The starting design is a 119-residue nanobody that lies across a helical face of its target, a DUF4398 domain-containing protein from Halioglobus. All structures and binding outcomes here are computed, not measured.

Target sequence (possibly one domain of the protein): MKTLLSIPLFIAATHVSAACYSERPSEAPVLADGSVASKAEMLKSQEAVNDYVAKIRTFLDCNKSRLDDLEHNFYVNEAYSVAGAYNAELQEYRTRDVVAGR

Starting nanobody: QVQLVESGGGLVQAGGSLRLSCAASGSISSNSIMGWYRQAPGKQRELVAAIIGDDLPNYADSVKGRFTISRDNAKNTVYLQMNSLKPGDTAVYYCNLVNYLDLEQSEYWGQGTQVTVSS

Computed backbone of the complex, before any changes:
Amino acid sequence: MKTLLSIPLFIAATHVSAACYSERPSEAPVLADGSVASKAEMLKSQEAVNDYVAKIRTFLDCNKSRLDDLEHNFYVNEAYSVAGAYNAELQEYRTRDVVAGR
Amino acid sequence: QVQLVESGGGLVQAGGSLRLSCAASGSISSNSIMGWYRQAPGKQRELVAAIIGDDLPNYADSVKGRFTISRDNAKNTVYLQMNSLKPGDTAVYYCNLVNYLDLEQSEYWGQGTQVTVSS
Repeated sequence: MKTLLSIPLFIAATHVSAACYSERPSEAPVLADGSVASKAEMLKSQEAVNDYVAKIRTFLDCNKSRLDDLEHNFYVNEAYSVAGAYNAELQEYRTRDVVAGR
Repeated sequence: QVQLVESGGGLVQAGGSLRLSCAASGSISSNSIMGWYRQAPGKQRELVAAIIGDDLPNYADSVKGRFTISRDNAKNTVYLQMNSLKPGDTAVYYCNLVNYLDLEQSEYWGQGTQVTVSS
């Protein structure tokens, strides 16, 4: 009776340098208008900003050796711009509630 | 809430170096912005350097190549290494945080630390 020798699948543990896969960031999120938005709409905008900034950080980290200065700086400016725009909307949201509460 | 404490300012001769520190107490988003602004007497407050997280720095043109911003997320502390200082760098330096964790307050400022560069 001949026993079939199965060759064990040996997965060589290669040292894969961190595989750096990221999508190019899409359009900046549309932010809620702080002067009229509900709390739920503001929280959704906050999450969208956090997600978009995180996507930019991942993309720039993964692609820094491939990007020229213009494209790199474009995304740096995008991250700061969307964060600044959200902060302005949040300030409107908070100010209308503070004035109303006085 | 978040409290910011700056340190490391002082008097230094032109061409010298200083390192500013700002520690934040409280919960901070991993995508928050920390940074440094400065204001000289009679001038508007201006951005010096900022960093998103620990890996996305942005510098004013006047300080590029001389100043380095870094951040230790484990300590919630931002640093500004200032080299090749010039008299025009004399100002009060303010730590700034923009944090995205709730709707009560996103922006915080330190009390400021004086940097004086003598010629």

Numbering is sequential along each chain and follows no antibody scheme. CDR1 sits by target N50, V53, A54 and R57, while CDR2 covers target V76, A79 and Y80 and pairs its aspartates with R57. CDR3 runs past target Q46 and N87 to a patch around L43 and L90. Each mutant makes a substitution in the incumbent, the best binder so far, and is compared with it.

S106Q lengthens a CDR3 serine that hydrogen-bonds to target N87. The binder bearing it is predicted to stick less well than the incumbent. The glutamine rests on target L90 instead, and binder Y100 and D102 lose hold of target Q46, so the longer side chain may displace the loop.

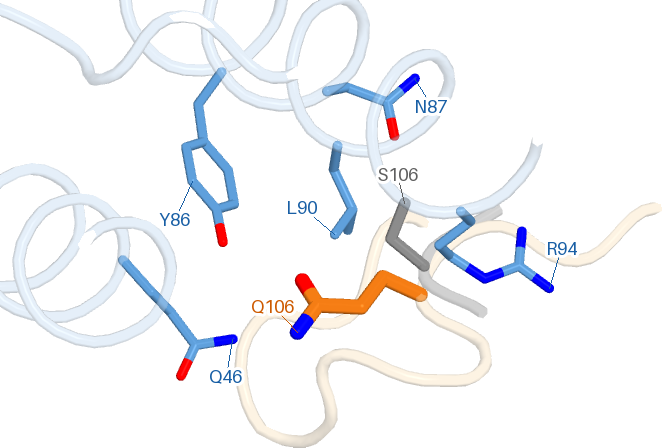
S106Q near target N87 and L90, with the old side chain gray, the new one orange and target residues blue. Dashes in these pictures mark polar contacts in a single prediction; the description keeps to bonds found in a majority of the models.

N58S shortens a CDR2 asparagine lying against target Y80. Its predicted affinity roughly equals the incumbent's, and it is not kept. Serine still touches Y80, which suggests that the amide adds little in this setting.

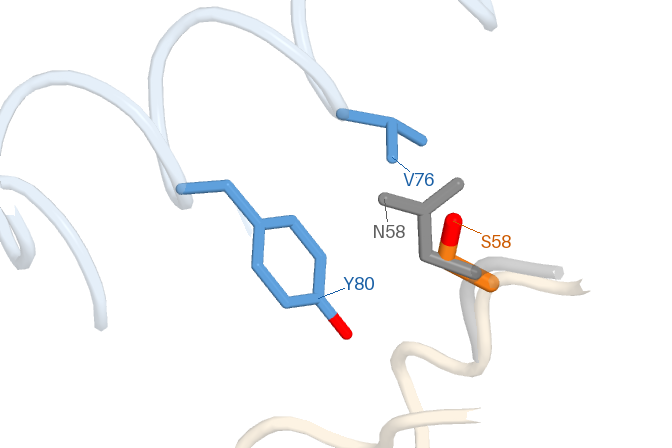
N58S beside target V76 and Y80.

N31D puts a charge on a CDR1 residue that hydrogen-bonds to target R57 and the N50 backbone while packing against V53 and A54. The change seems to hurt predicted binding. Aspartate forms a salt bridge with R57 but gives up the rest, probably because it cannot donate a hydrogen bond and is costly to bury.

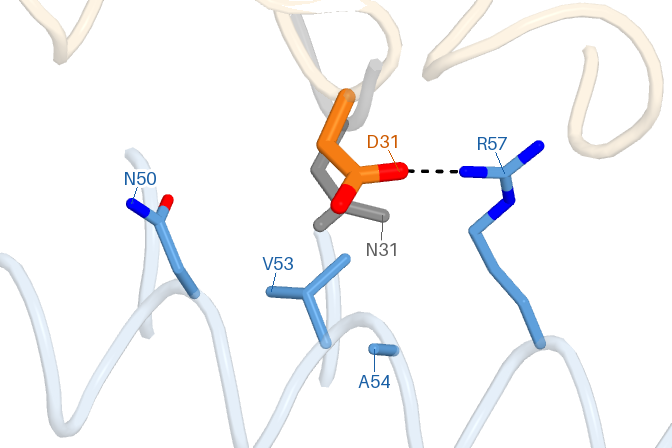
N31D among target N50, V53, A54 and R57.

E104S removes a CDR3 glutamate whose backbone hydrogen-bonds to target R94. This mutant is expected to hold the target less tightly than the incumbent. The backbone bond survives, so the cost may lie in losing a negative charge near the arginine. Binder D55 also comes close to the like-charged target D61.

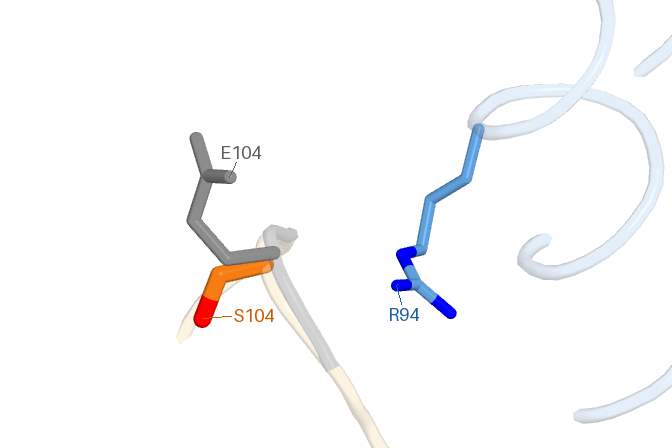
E104S next to target R94.

L56P replaces a CDR2 leucine that packs against target V76 and bonds through its backbone to Y80. Predicted affinity trails the incumbent's by a wide margin. No reliable binding mode emerges. Proline restricts the backbone and lacks an amide hydrogen, either of which could upset this loop.

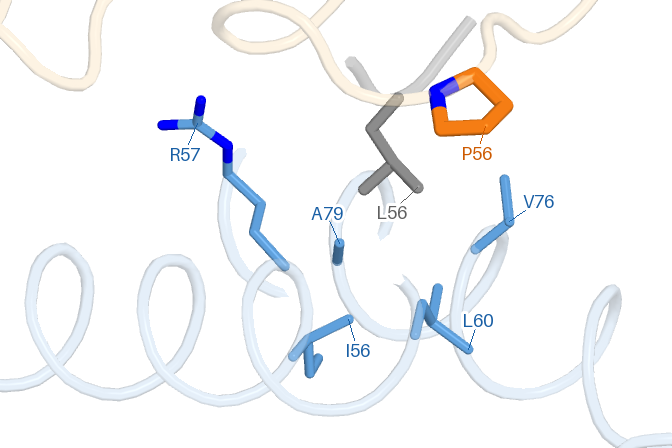
L56P laid onto the earlier design's pose, near target R57, L60 and V76.

N31I makes a hydrophobic residue of the asparagine that bonds to target N50 and R57. In the prediction, the change hurts badly. The binder cannot be placed with confidence, plausibly because a branched side chain with no polar atoms leaves those partners unsatisfied.

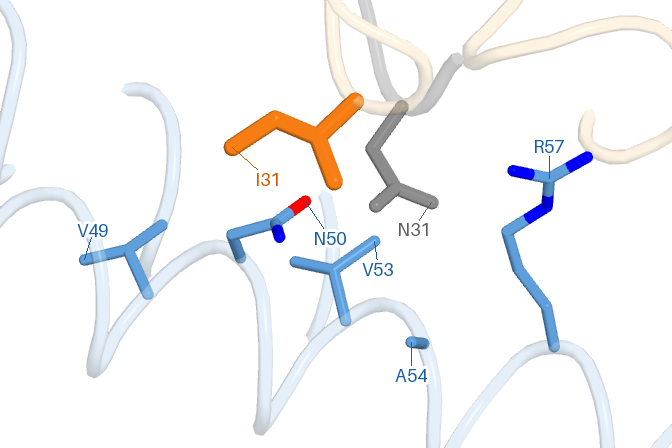
N31I with target N50, V53, A54 and R57.

V98Y enlarges a CDR3 valine that only grazes target N87. The binder bearing it is predicted to stick better, and becomes the incumbent. The tyrosine lies over target A83, G84 and N87, and binder Y100 gains contact with target V49. Alanine and glycine leave a flat stretch of helix that an aromatic ring probably covers well.

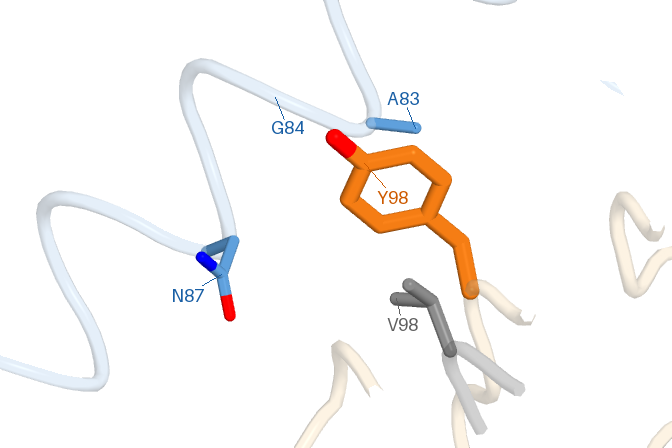
V98Y by target A83, G84 and N87.

N58S returns on the V98Y background, where the asparagine touches target V76. Its computed affinity exceeds the incumbent's, and it is carried forward. Serine packs against target N73 and V76 and hydrogen-bonds to N77. Binder Y37 and L47 reach target Y80, although the salt bridges from binder D54 and D55 to target R57 are lost. The smaller residue may let this flank settle differently, a benefit that appears to depend on background.

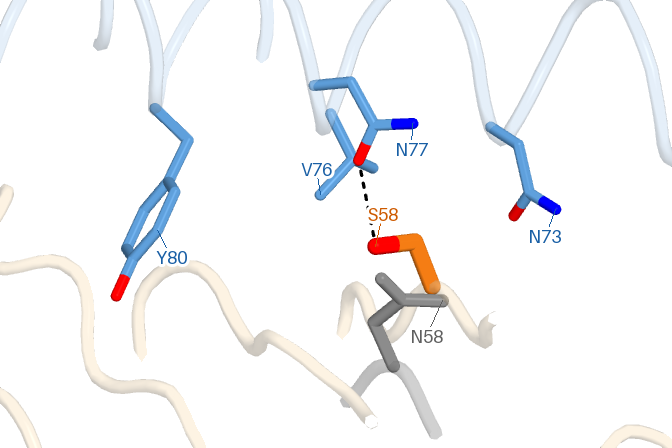
N58S with target N73, V76, N77 and Y80.

N31W puts a large ring in place of the asparagine, which now bonds to target N50 and R57 and packs against N50, V53 and A54. The change seems to weaken modelled binding. Tryptophan touches target V49 and N50, the binder shifts, and its S30 and I33 lose their contacts. The site is probably too tight for the ring.

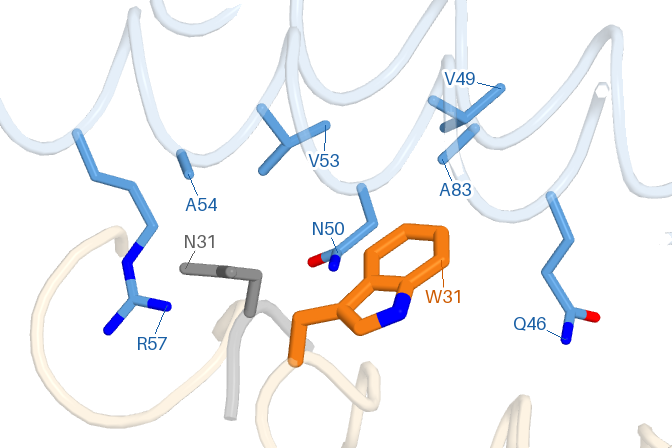
W in place of N31, near target V49, N50 and R57.

I52M unbranches a CDR2 side chain that sits against target R57, V76 and A79. The mutant is predicted to stick far less well than the incumbent. Methionine reaches target V53, A79 and Y80, with backbone bonds to R57 and Y80, but binder S30 and N31 lose contacts. Its extra length may pry CDR1 away.

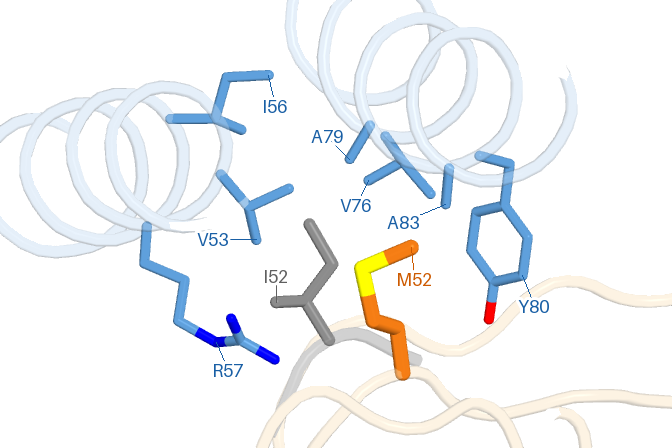
I52M among target V53, R57, A79 and Y80.

N31D is tried on the background of V98Y and N58S, again removing the amide that bonds to target N50 and R57. Predicted affinity falls far below the incumbent's. This time no dependable pose is found, consistent with a site that needs a small, neutral donor and acceptor.

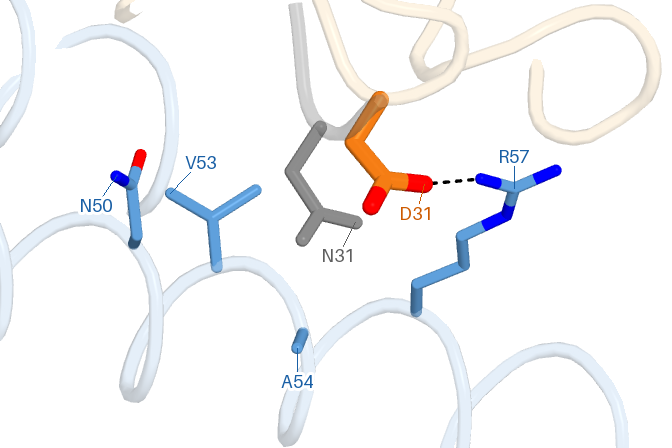
N31D beside target N50 and R57.

I52P puts a compact ring where isoleucine meets target R57, V76 and A79. The change seems to do little to predicted binding and is not kept. Proline retains V76 and makes a backbone bond to R57, while binder K64 pairs with target D69. Compared with methionine, this suggests that the position tolerates a shorter hydrophobic residue better than a longer one.

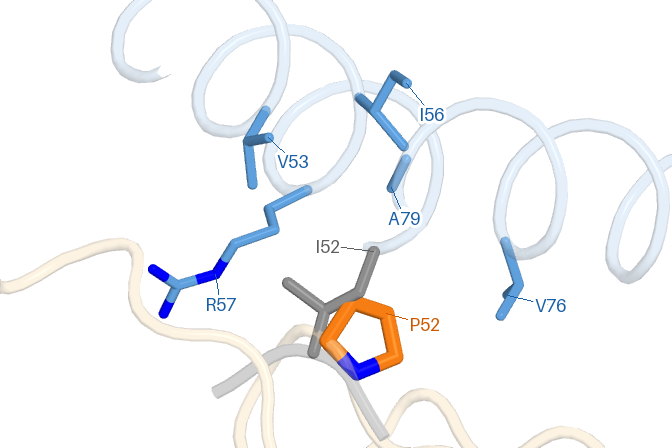
I52P near target R57, V76 and A79.

N96M replaces an asparagine at the base of CDR3 that hydrogen-bonds to target Y80. The binder bearing it is expected to stick better, and takes over as incumbent. Methionine itself has no persistent contact with the target. Binder S29 regains target N50, I52 meets Y80 and D54 pairs with R57 again, while Y37 and L47 leave Y80. The benefit is probably indirect, perhaps through how the loops are supported.

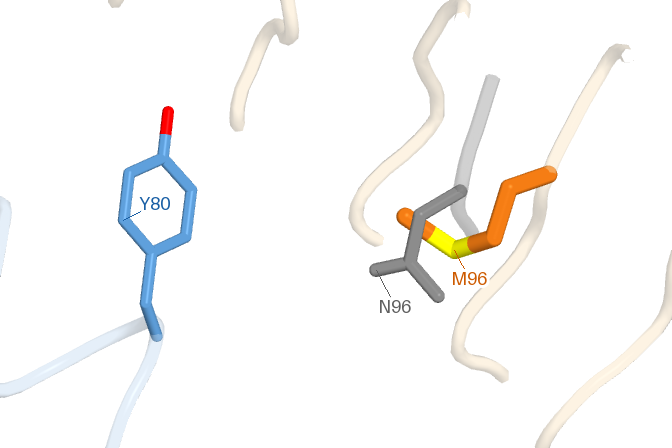
N96M with target Y80.

Y100H shrinks a CDR3 ring that packs against target V49, N50 and A83. Its computed affinity trails the incumbent's by far. Histidine hydrogen-bonds to target N50, and through its backbone to Q46, but the packing is gone and binder Y98 leaves target G84. Polar bonds apparently cannot replace the ring's coverage.

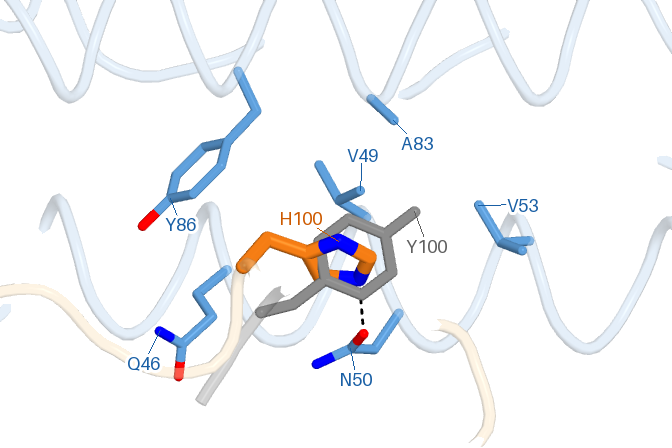
Y100H among target Q46, V49, N50 and A83.

S30Y adds bulk to a CDR1 serine whose backbone bonds to target R57. The change seems very damaging to predicted binding. The model finds no convincing placement, so contacts cannot explain the result, though a large ring may crowd the loop.

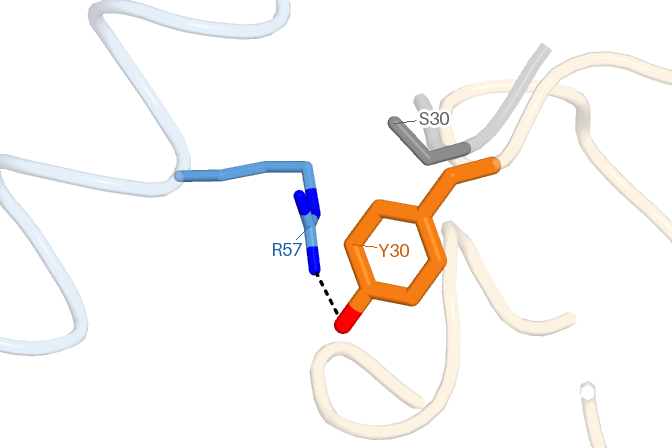
S30Y next to target R57.

D54G removes a CDR2 carboxylate that forms a salt bridge with target R57. This mutant is predicted to stick less well than the incumbent. Glycine makes no lasting contact, and neighbouring D55 loses its own bridge to R57. Lost charge pairing and a looser loop may both contribute.

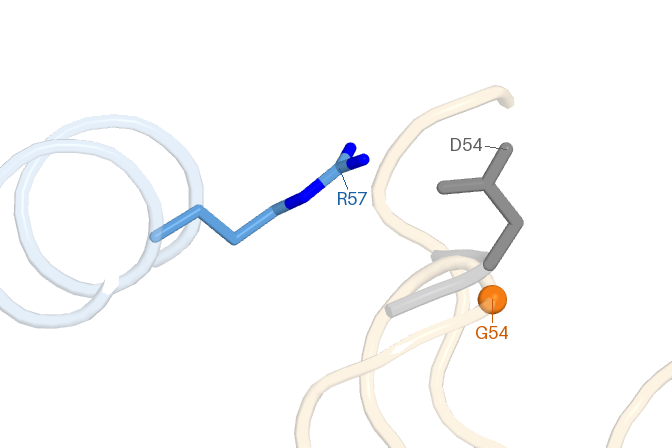
D54G next to target R57.

E107Y replaces a CDR3 glutamate that rests on target N87 and bonds to it through the backbone. Modelled affinity is far below the incumbent's. Tyrosine hardly reaches N87, binder S106 loses target Y86, and binder Y98 loses target G84. The ring likely disturbs the seating of this end of the loop.

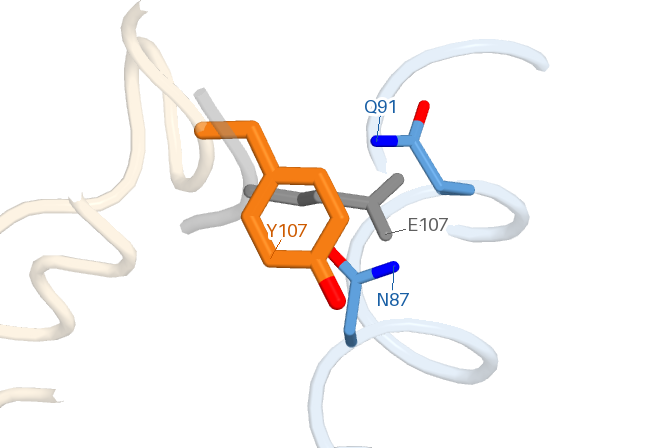
E107Y near target N87 and Q91.

Y100W enlarges the ring that covers target V49, N50 and A83. The change seems to hurt predicted binding. Tryptophan keeps those contacts and adds target Q46, V53 and Y86, while binder I52 loses target Y80. The wider contact does not explain the decline, but with the histidine result it suggests that tyrosine is about the right size.

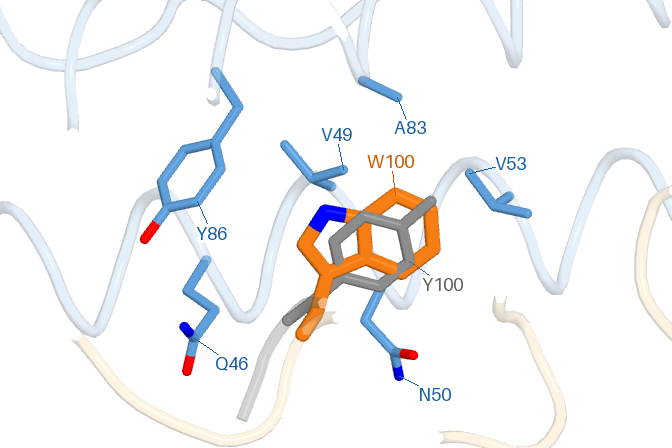
Y100W among target Q46, V49, N50, V53, A83 and Y86.

L103G strips the side chain from a CDR3 leucine nestled among target K39, M42, L43, L90 and Y93. The binder bearing it is predicted to stick far less well than the incumbent. Glycine only skims target L43, Q46, Y86 and L90, which probably leaves a hydrophobic pocket empty and the loop tip unanchored.

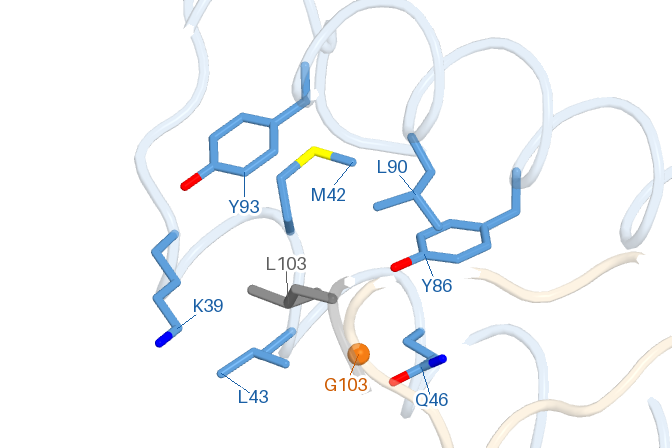
L103G with target K39, M42, L43, L90 and Y93.

The best design overall carries V98Y, N58S and N96M. It is predicted to bind far better than the start, with a confidently modelled interface in which binder S58 now hydrogen-bonds to target Y80 and E104 forms a salt bridge with target R94.

Final nanobody: QVQLVESGGGLVQAGGSLRLSCAASGSISSNSIMGWYRQAPGKQRELVAAIIGDDLPSYADSVKGRFTISRDNAKNTVYLQMNSLKPGDTAVYYCMLYNYLDLEQSEYWGQGTQVTVSS

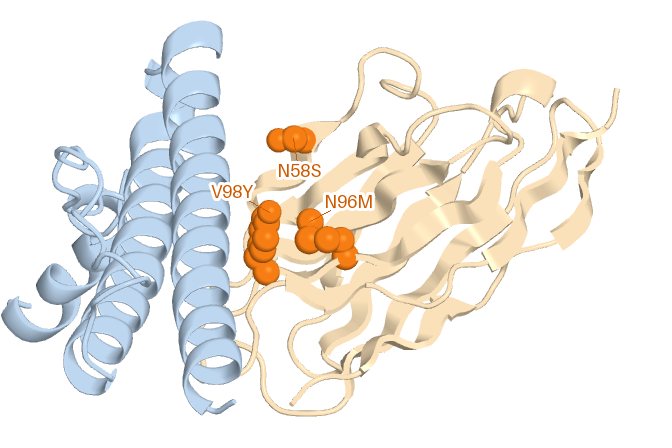
The final complex, with the target pale blue, the binder pale orange and side chains that differ from the start as orange spheres.

Against this target, the predictions favor hydrophobic coverage by CDR3: leucine at binder position 103 for the pocket around target L43 and L90, tyrosine at 100 over target V49 and A83, and tyrosine at 98 over target A83 and G84. They favor asparagine at binder 31, between target N50 and R57, and acidic residues at binder 54 and 104, facing target R57 and R94. Around target V76 and Y80, they prefer a compact hydrophobic residue at binder 52 and, once Y98 is present, serine at 58. Methionine at 96 appears to help indirectly.

They disfavor added bulk at binder 30, 106 and 107, methionine at 52, proline at 56 and every replacement tried at 31, 100 and 103. New contacts at the substituted position are a poor guide alone, since several mutants gain them while neighbouring residues lose theirs and predicted binding falls.